A binder at this site must satisfy the backbone amides and carbonyls of an exposed β-strand while fitting its side chains among the charged, aromatic and aliphatic groups around it. The target is a DUF922 domain-containing protein from Flavobacteriaceae, possibly a single domain of it, and the binder is a 74-residue minibinder. All structures are computed, and every effect on binding is a judgment drawn from a modelled interface rather than a measurement.

Target sequence: MYKGLLLLWVFLSLQTKESEIAWSADYKLQWSNFKGAPNMNSDAAATTASGITFGYRMSETDGQITQFKADVTAHFYPDKSWYKPEEVSNHILEHEQLHFDITELHARILRQHISKLQVPNSVNKELENWHQHVLKDLGAMQNAYDAASDFSRNKEQQTHWKETVTKQLAELKAFAKQD

Starting binder: MVLYKSVEKDGNKIEIVIIEEDEDGNLIIIIKTIIIDKDGGKTIIDYKVTIIPIFKSKPYLSPEEQLLKELLKQ

Predicted complex (target, then binder):
Amino acid sequence: MYKGLLLLWVFLSLQTKESEIAWSADYKLQWSNFKGAPNMNSDAAATTASGITFGYRMSETDGQITQFKADVTAHFYPDKSWYKPEEVSNHILEHEQLHFDITELHARILRQHISKLQVPNSVNKELENWHQHVLKDLGAMQNAYDAASDFSRNKEQQTHWKETVTKQLAELKAFAKQD
Amino acid sequence: MVLYKSVEKDGNKIEIVIIEEDEDGNLIIIIKTIIIDKDGGKTIIDYKVTIIPIFKSKPYLSPEEQLLKELLKQ
């Protein structure tokens, strides 16, 4: 009984899907993408939910690996992202966009690490190590951005961070998702 | 932490599904398919691992809340 209900709940959660927007150089976030209910108990005027979805597929026959493919995508989650309409502006939207750009930057860093893997002995351990390392660096960079920009209030720092992240993304253009 | 595990057998095919949540809140989905040759000598294993963030969020503070935060730091 409970196994069937748990499977259905997990399967429905995966199937009903969190609506998601993959990062694209051709699309900038709009407030209409922030569909979550605002948390009125929070100090924040807006919240960006984004993260890296990482997957790989590996096939082996008689102990020998015959196929390996990895997929790394930076996603924005509209239903987990919200804003308080009376408290935001375009400048604040640009702040939230840069949070998403920082997530893409780390997706490119992870793709770069994956491209350097010697194919494919110990792949699970090396992938997990690089994934954990990148997630820690992503969290640290997101926090550093908010600290340096004073959550958007320091416009000079926000502009500096936008320039830096844009340059770093360009340096890793070879690791943009091919679609 | 393991949230779900199943093992299903269909002839010579075994499918194992594991769904976990790690300490950082990521959802880890592991699907392992094992196919055993009818002659008993060959095993084919196919792994699919997908890691999905459950929720990663970054707040922005309003001008009023930011002013209060600065006053409290002093």
């Amino acid at each position: 009984m409970y196994k069937g209900l748990l499977l259905l709940w997990v399967f429905l959660s995966l199937q009903t899907k969190e609506s998601e927007i993959a990062w694209s150089a051709d699309y900038k976030l709009q407030w209409s993408n922030f569909k979550g209910a605002p948390n009125m108990n929070s100090d924040a005027a807006a919240t960006t939910a984004s993260g890296i979805t990482f997957g790989y597929r590996m096939s082996e026959t008689d102990g020998q690996i015959t196929q390996f493919k990895a997929d790394v995508t930076a996603h924005f989650y509209p239903d987990k992202s919200w804003y308080k309409p009376e408290e935001v502006s375009n400048h604040i939207l640009e702040h939230e966009q840069l949070h998403f750009d920082i997530t893409e930057l780390h997706a490119r860093i992870l793709r770069q690490h994956i491209s350097k893997l010697q194919v494919p002995n110990s792949v699970n351990k090396e992938l997990e190590n690089w994934h954990q390392h990148v997630l820690k660096d992503l969290g640290a960079m997101q926090n550093a951005y908010d600290a340096a920009s004073d959550f958007s209030r320091n416009k000079e720092q926000q502009t500096h961070w936008k320039e830096t992240v844009t340059k770093q993304l360009a340096e890793l253009k070879a690791f943009a998702k091919q679609d | 932490m393991v949230l779900y595990k199943s093992v299903e057998k269909d002839g010579n095919k075994i499918e194992i599904v594991i769904i976990e949540e790690d300490e950082d809140g990521n959802l880890i989905i592991i699907i392992k398919t094992i196919i055993i040759d009818k002659d008993g000598g060959k095993t084919i294993i196919d792994y699919k691992v997908t890691i999905i963030p459950i929720f990663k969020s970054k707040p922005y503070l309003s001008p009023e809340e930011q002013l209060l935060k600065e006053l409290l730091k002093q």

Residues belong to the binder unless marked as the target's. In the starting model, the binder's fourth strand pairs through I45, Y47, V49 and I51 with the backbone of target E60, M58, Y56 and F54. D46 forms a salt bridge with target R57, and loop residue Y60 rests on target F151. Each design is built on and compared with the reference, the best design up to that point.

Carrying Y4->F + P59->S + S62->T, the binder is predicted to bind about as well as the reference, which is retained. P59, on the fourth strand, only grazes the target. In a shifted pose, serine pairs with the backbone of target A45 and A46 and hydrogen-bonds to target E96. T62 meets target R153, and F4 lies on target L7 as tyrosine did. New hydrogen bonds form at target T61 and D62, but the D46 salt bridge is lost, so gains and losses may cancel.

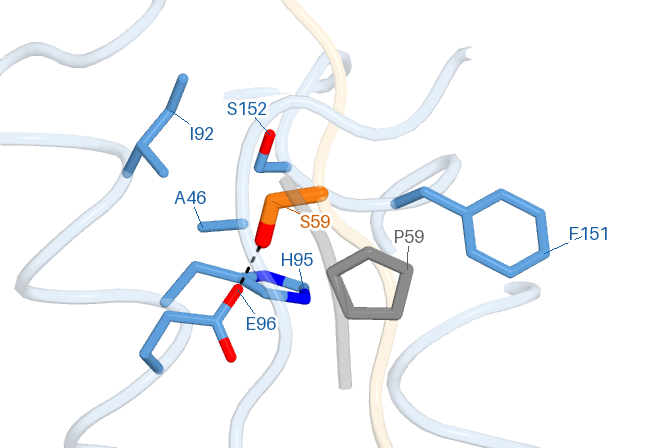
P59->S near target A46, H95 and E96, with the old binder laid onto the new pose; in the close-ups the old side chain is gray, the new one orange and target residues blue. These views use one predicted model apiece and draw its polar contacts as dashes; only those that persist from model to model count as bonds in the text.

Our calculations indicate that D22->E + T43->S + P59->D disfavors complex formation, and the reference stands. No reliable pose emerges. D22 had no stable contact and T43 only brushed the target. An aspartate at 59 would lie near target E96, so repulsion is a plausible but untested cause.

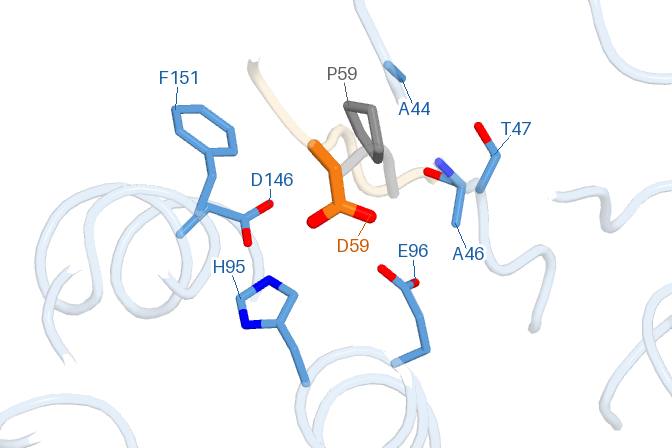
P59->D near target E96, D146 and F151, with the variant laid onto the earlier pose.

Variant D22->F + I29->V + S57->L + L67->I behaves as a compromised binder in the model and is set aside. Its placement is uncertain. In the reference, S57 lightly touches target T47 and T48, I29 grazes target L14, and the other positions make no lasting contact. These sparse contacts do not explain the result.

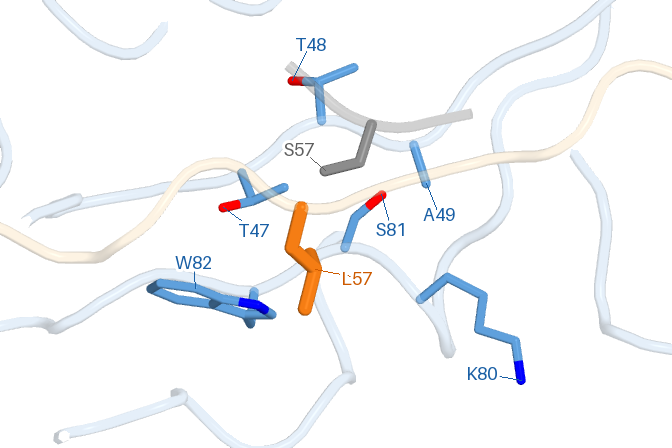
S57->L near target T47, T48 and K80, with the variant laid onto the earlier pose.

The predicted affinity of the K42->F + E70->Y variant is lower than that of the reference, and neither mutation is kept. K42 lies against target T61 at one end of the paired strand, while helix residue E70 has no regular partner. An aromatic ring may suit that polar end less than a flexible lysine, although the model gives no dependable pose to check.

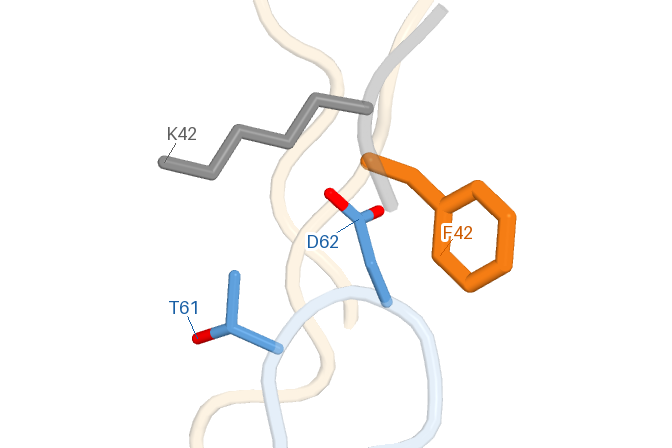
K42->F beside target T61 and D62, with the variant laid onto the earlier pose.

Per the model, I44->K + Y47->T + P59->S + K69->R greatly boosts affinity, and this design becomes the reference. The pose shifts and the D46 salt bridge is lost. K44 packs on target T61, which isoleucine only skimmed, and T47 preserves the pairing with target M58. S59, which has the backbone NH that proline lacks, pairs with target A45 and A46 and hydrogen-bonds to target H95 and E96. Where K69 had no stable partner, R69 reaches from the helix to target E87 and the backbone of target E86 and V88, a natural role for a guanidinium group. P59->S gave no net gain in the first design, so the improvement probably depends on its companions here.

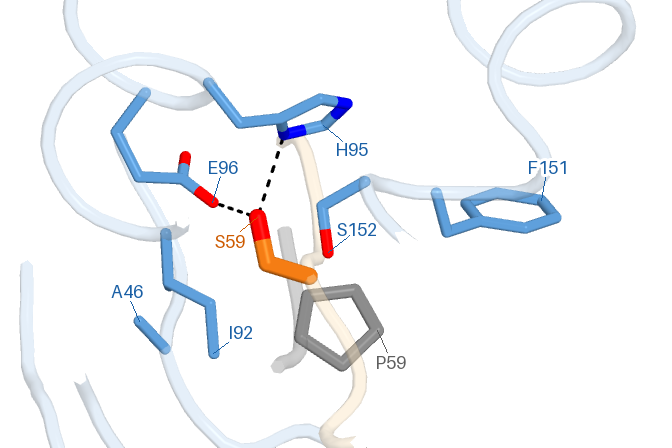
P59->S near target A46, H95 and E96, with the old binder laid onto the new pose.

Carrying K48->I + S57->H + Q66->R, the binder is predicted to be stronger, and it becomes the reference. K48 held a positive charge close to target R57; isoleucine keeps the packing without that repulsion. H57 retains the backbone pairing with target T48 and the contact with target H99, trading serine's hydrogen bond to target E96 for packing on target Q142. R66 has no persistent contact in this model. Either strand mutation could account for the gain.

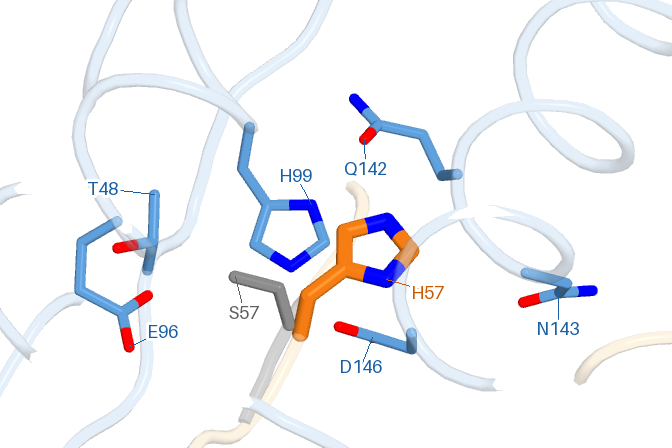
S57->H among target T48, E96, H99 and Q142.

Our calculations indicate that I29->M + K42->Y + V49->F + Y60->F strongly disfavors complex formation, so the reference is unchanged. The binder cannot be placed with confidence. Position 42 again receives a ring beside target T61 and D62, and phenylalanine may crowd the spot where V49 lies on target Y56. Y60->F removes only a hydroxyl from a ring set among target D43, A44, F151 and R153, while I29 had no stable contact. The cause cannot be narrowed to one mutation.

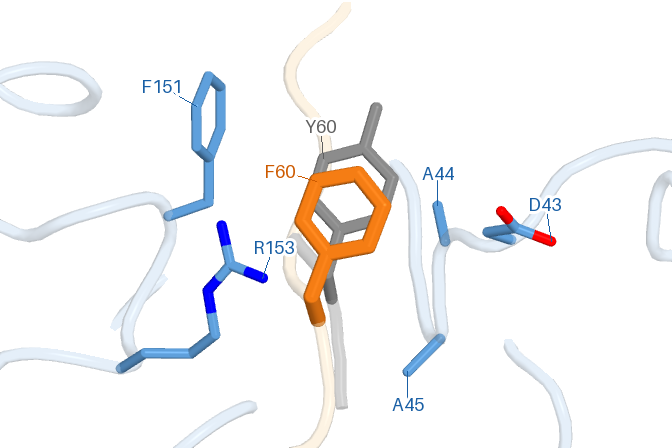
Y60->F among target D43, A44, F151 and R153.

Variant I29->L + I48->R + V49->H + R69->Q behaves as a severely compromised binder in the model and is not adopted. R48 restores a positive charge beside target R57. Q69 touches target E87 but loses arginine's hydrogen bonds to target E86 and V88, and I45 no longer packs on target E60. These changes seem to outweigh a new hydrogen bond from H49 to target Y56 and a contact between L29 and target L14.

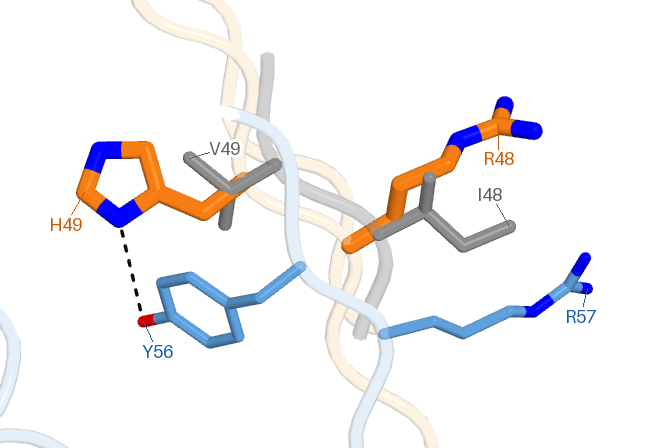
V49->H and I48->R beside target Y56 and R57.

The predicted affinity of the Y4->Q + D24->K + I51->V + F55->H variant is about that of the reference, which stays. V51 matches isoleucine in pairing with target F54 and packing on target H131. H55 keeps the backbone bond to target S50 but gives up phenylalanine's contact with target L138, and P53 leaves target L135. Positions 4 and 24 contribute little contact before or after. With the backbone pairing intact, some loss of hydrophobic packing appears tolerable.

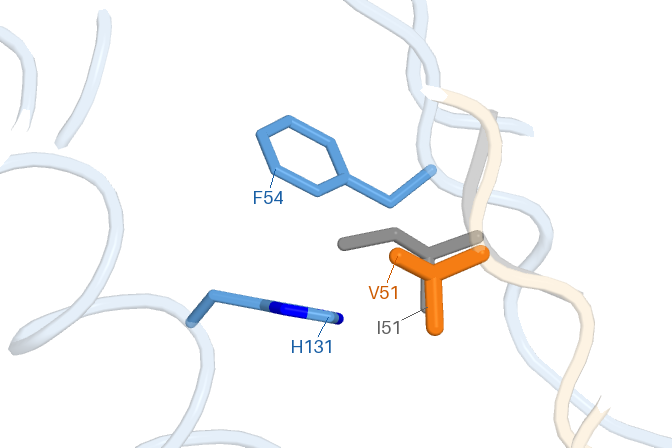
I51->V beside target F54 and H131.

Per the model, L3->V + K58->A leaves affinity essentially unaltered and is not carried forward. Position 3 has no stable contact in either form. K58 packs on target A44, whereas alanine merely grazes it and its neighbors, suggesting that the lysine's length and charge add little.

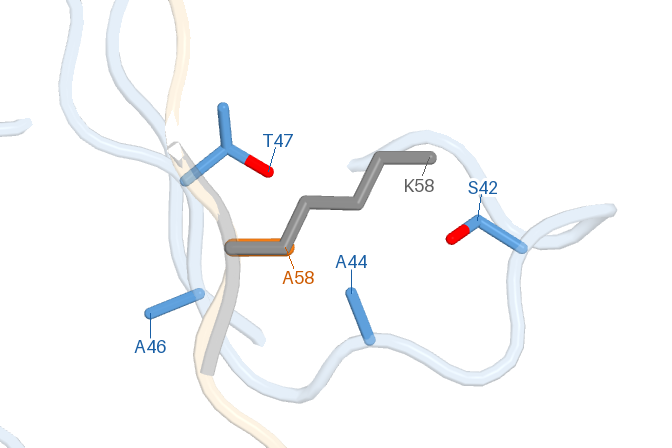
K58->A near target S42, A44, A46 and T47.

Carrying I19->G + T47->F + I54->Y, the binder is predicted to be much weaker, and the reference holds. F47 still pairs with target M58, and Y54 packs on target Y77 and K80 as isoleucine did. Elsewhere, I45 loses its packing on target E60, and S62 leaves target R153. The ring at 47 may disturb the paired strand, or glycine may destabilize the binder's second strand, but the contacts do not settle this.

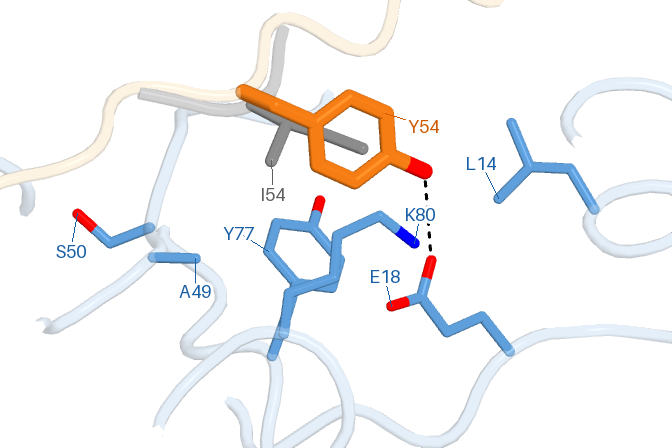
I54->Y near target A49, S50, Y77 and K80.

Our calculations indicate that I35->V + T47->Y + H57->S disfavors complex formation, so these mutations are dropped. Two of them restore starting residues, and position 35 has no stable contact. S57 regains its bond to target E96 but loses histidine's reach to target Q142. Y47 adds packing on target M58, yet I45 again loses its packing on target E60. The result is consistent with a preference for T47, H57 or both.

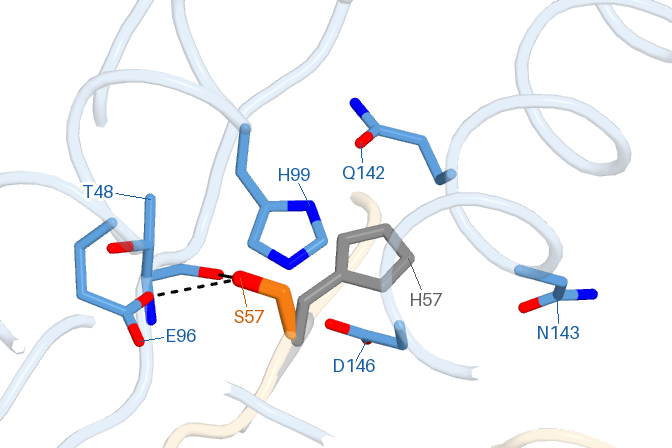
H57->S among target T48, E96, H99 and Q142.

Variant K42->Y + T43->Q + K58->D + R69->Y behaves as a far poorer binder in the model and is discarded. Y42 scarcely reaches target D62, where lysine packed on both target T61 and D62. Q43 keeps its backbone pairing with target D62 but loses further hydrogen bonding there. Y69 lies on target E86 and E87 without arginine's backbone bonds, and the I45 packing is lost. D58 gains a hydrogen bond to target T47, but the design sheds positive charge against an acidic surface, which probably costs more.

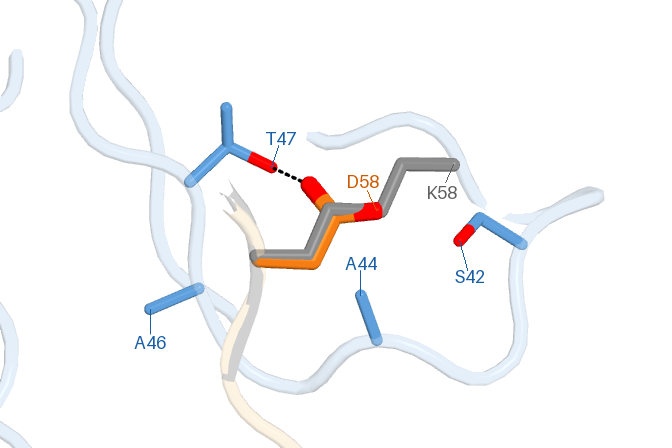
K58->D near target S42, A44, A46 and T47.

The predicted affinity of the E8->K + T43->I + I45->T variant matches that of the reference, which remains in place. I43 preserves the backbone bonds to target D62, and T45 pairs with target E60 although it loses isoleucine's packing. Position 8 has no stable contact. Both exchanges on the fourth strand retain β-branching, which may explain the tolerance.

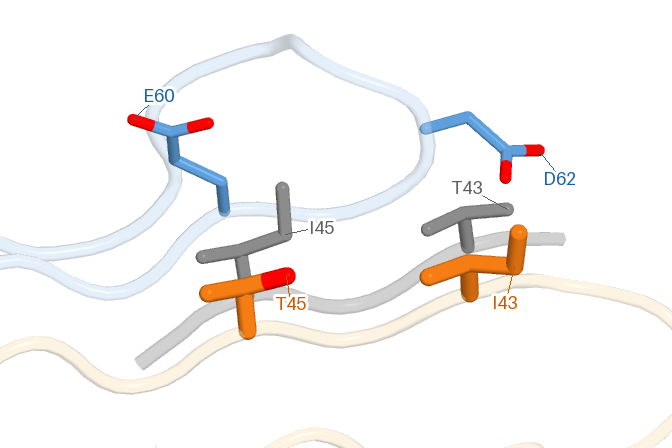
T43->I and I45->T beside target D62 and E60.

Per the model, Y4->F + I45->T + Q74->N does not appreciably alter affinity, and the reference is kept. Positions 4 and 74 lack stable contacts, making this a cleaner test of position 45. Threonine again keeps only the backbone pairing with target E60, so the side-chain packing seems dispensable. Its loss is therefore unlikely to explain the earlier declines by itself.

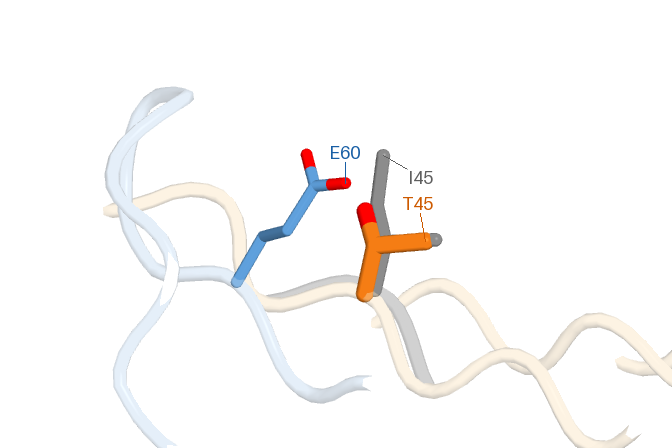
I45->T beside target E60.

Carrying L27->W + I45->E, the binder is expected to be far weaker, and it is not pursued. E45 still pairs with target E60 but brings the two carboxylates close together. Nearby, K42 loses its packing on target T61 and D62, and T43 loses a hydrogen bond to target D62. Repulsion plausibly loosens this end of the strand, though the bulky W27, newly against target L14, may also contribute.

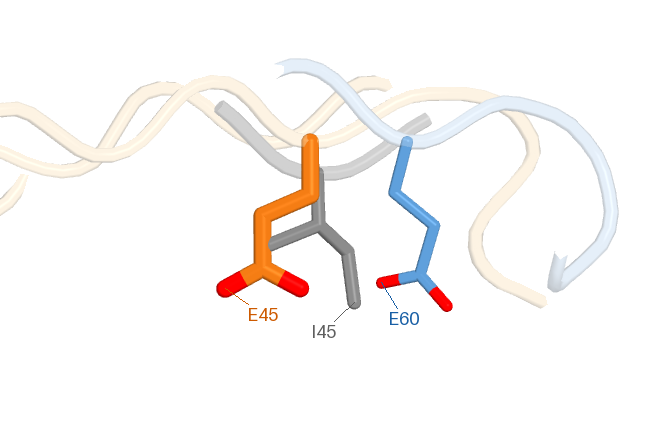
I45->E beside target E60.

Our calculations indicate that P53->S + Y60->F favors complex formation, and this design becomes the reference. P53 packs on target I52 and L135. Serine keeps the latter contact and, having a backbone NH, pairs with target I52, filling a gap in the sheet. F60 reproduces tyrosine's packing and its backbone bonds to target F151 and S152. D46 gains packing on target R57, and F55 on target G139, while K42, I45 and K56 each lose some. The new pairing is the likelier source of the gain, though it is not tested alone.

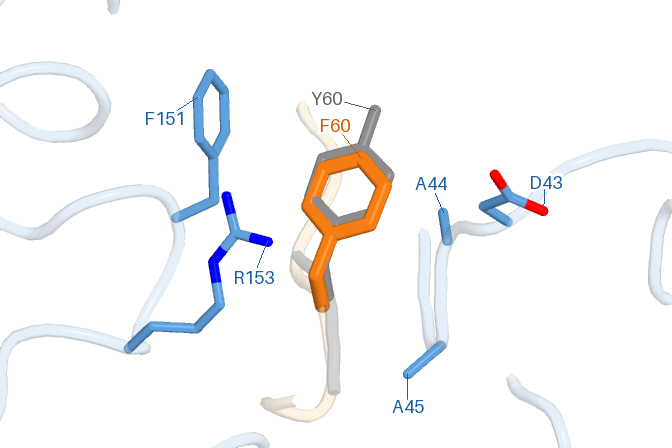
Y60->F among target D43, A44, F151 and R153.

Variant K44->L + I54->Y + K56->Y + F60->Y behaves in the model as a binder equivalent to the reference, which is retained. Y56 extends lysine's contact with target A49 to target T47 and K80. L44 loses the packing on target T61, and K42 and T43 release target D62, perhaps offsetting that addition. Y54 and Y60 keep the contacts of the residues they replace. This suggests that the hydroxyl at 60 matters little and that I54->Y alone did not cause the earlier large decline.

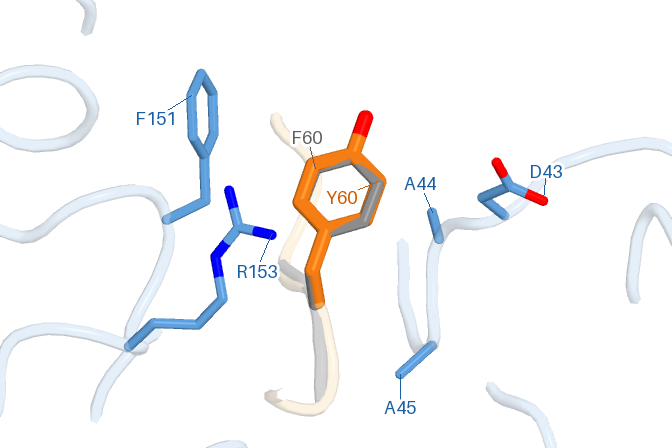
F60->Y among target D43, A44, F151 and R153.

The best design overall carries I44->K + Y47->T + K48->I + P53->S + S57->H + P59->S + Y60->F + Q66->R + K69->R and is predicted to bind far better than the start. Its confidently modelled interface includes salt bridges from D46, R66 and K73 to target R57, E87 and E86, respectively.

Final binder: MVLYKSVEKDGNKIEIVIIEEDEDGNLIIIIKTIIIDKDGGKTKIDTIVTIISIFKHKSFLSPEERLLRELLKQ

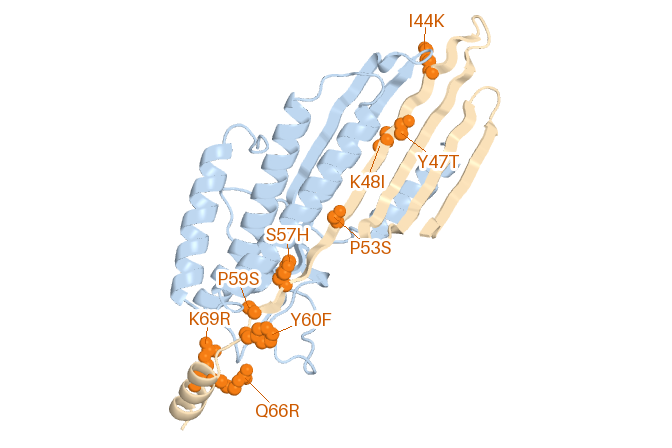
The final complex, with the target pale blue, the binder pale orange and side chains that differ from the start as orange spheres.

The predictions favor a long binder strand that pairs through the odd-numbered positions from 43 to 59 with the target's backbone from D62 back to A45. Serine is preferred to proline at 53 and 59, where it extends the pairing and, at 59, also bonds to target E96. Compact β-branched residues suit 43, 45, 47, 49 and 51, with an uncharged side chain at 48 beside target R57. Histidine at 57 reaches target H99 and Q142, either phenylalanine or tyrosine at 60 covers target F151, and arginine at 69 holds the backbone of the target's acidic E86–V88 loop.

The predictions disfavor like charges across the interface, namely a basic residue at 48 or an acid at 45 and perhaps 59. Designs that add a ring at 42, 47 or 49, or replace R69, also fare worse. Because every design combines mutations, these preferences are inferences rather than isolated effects.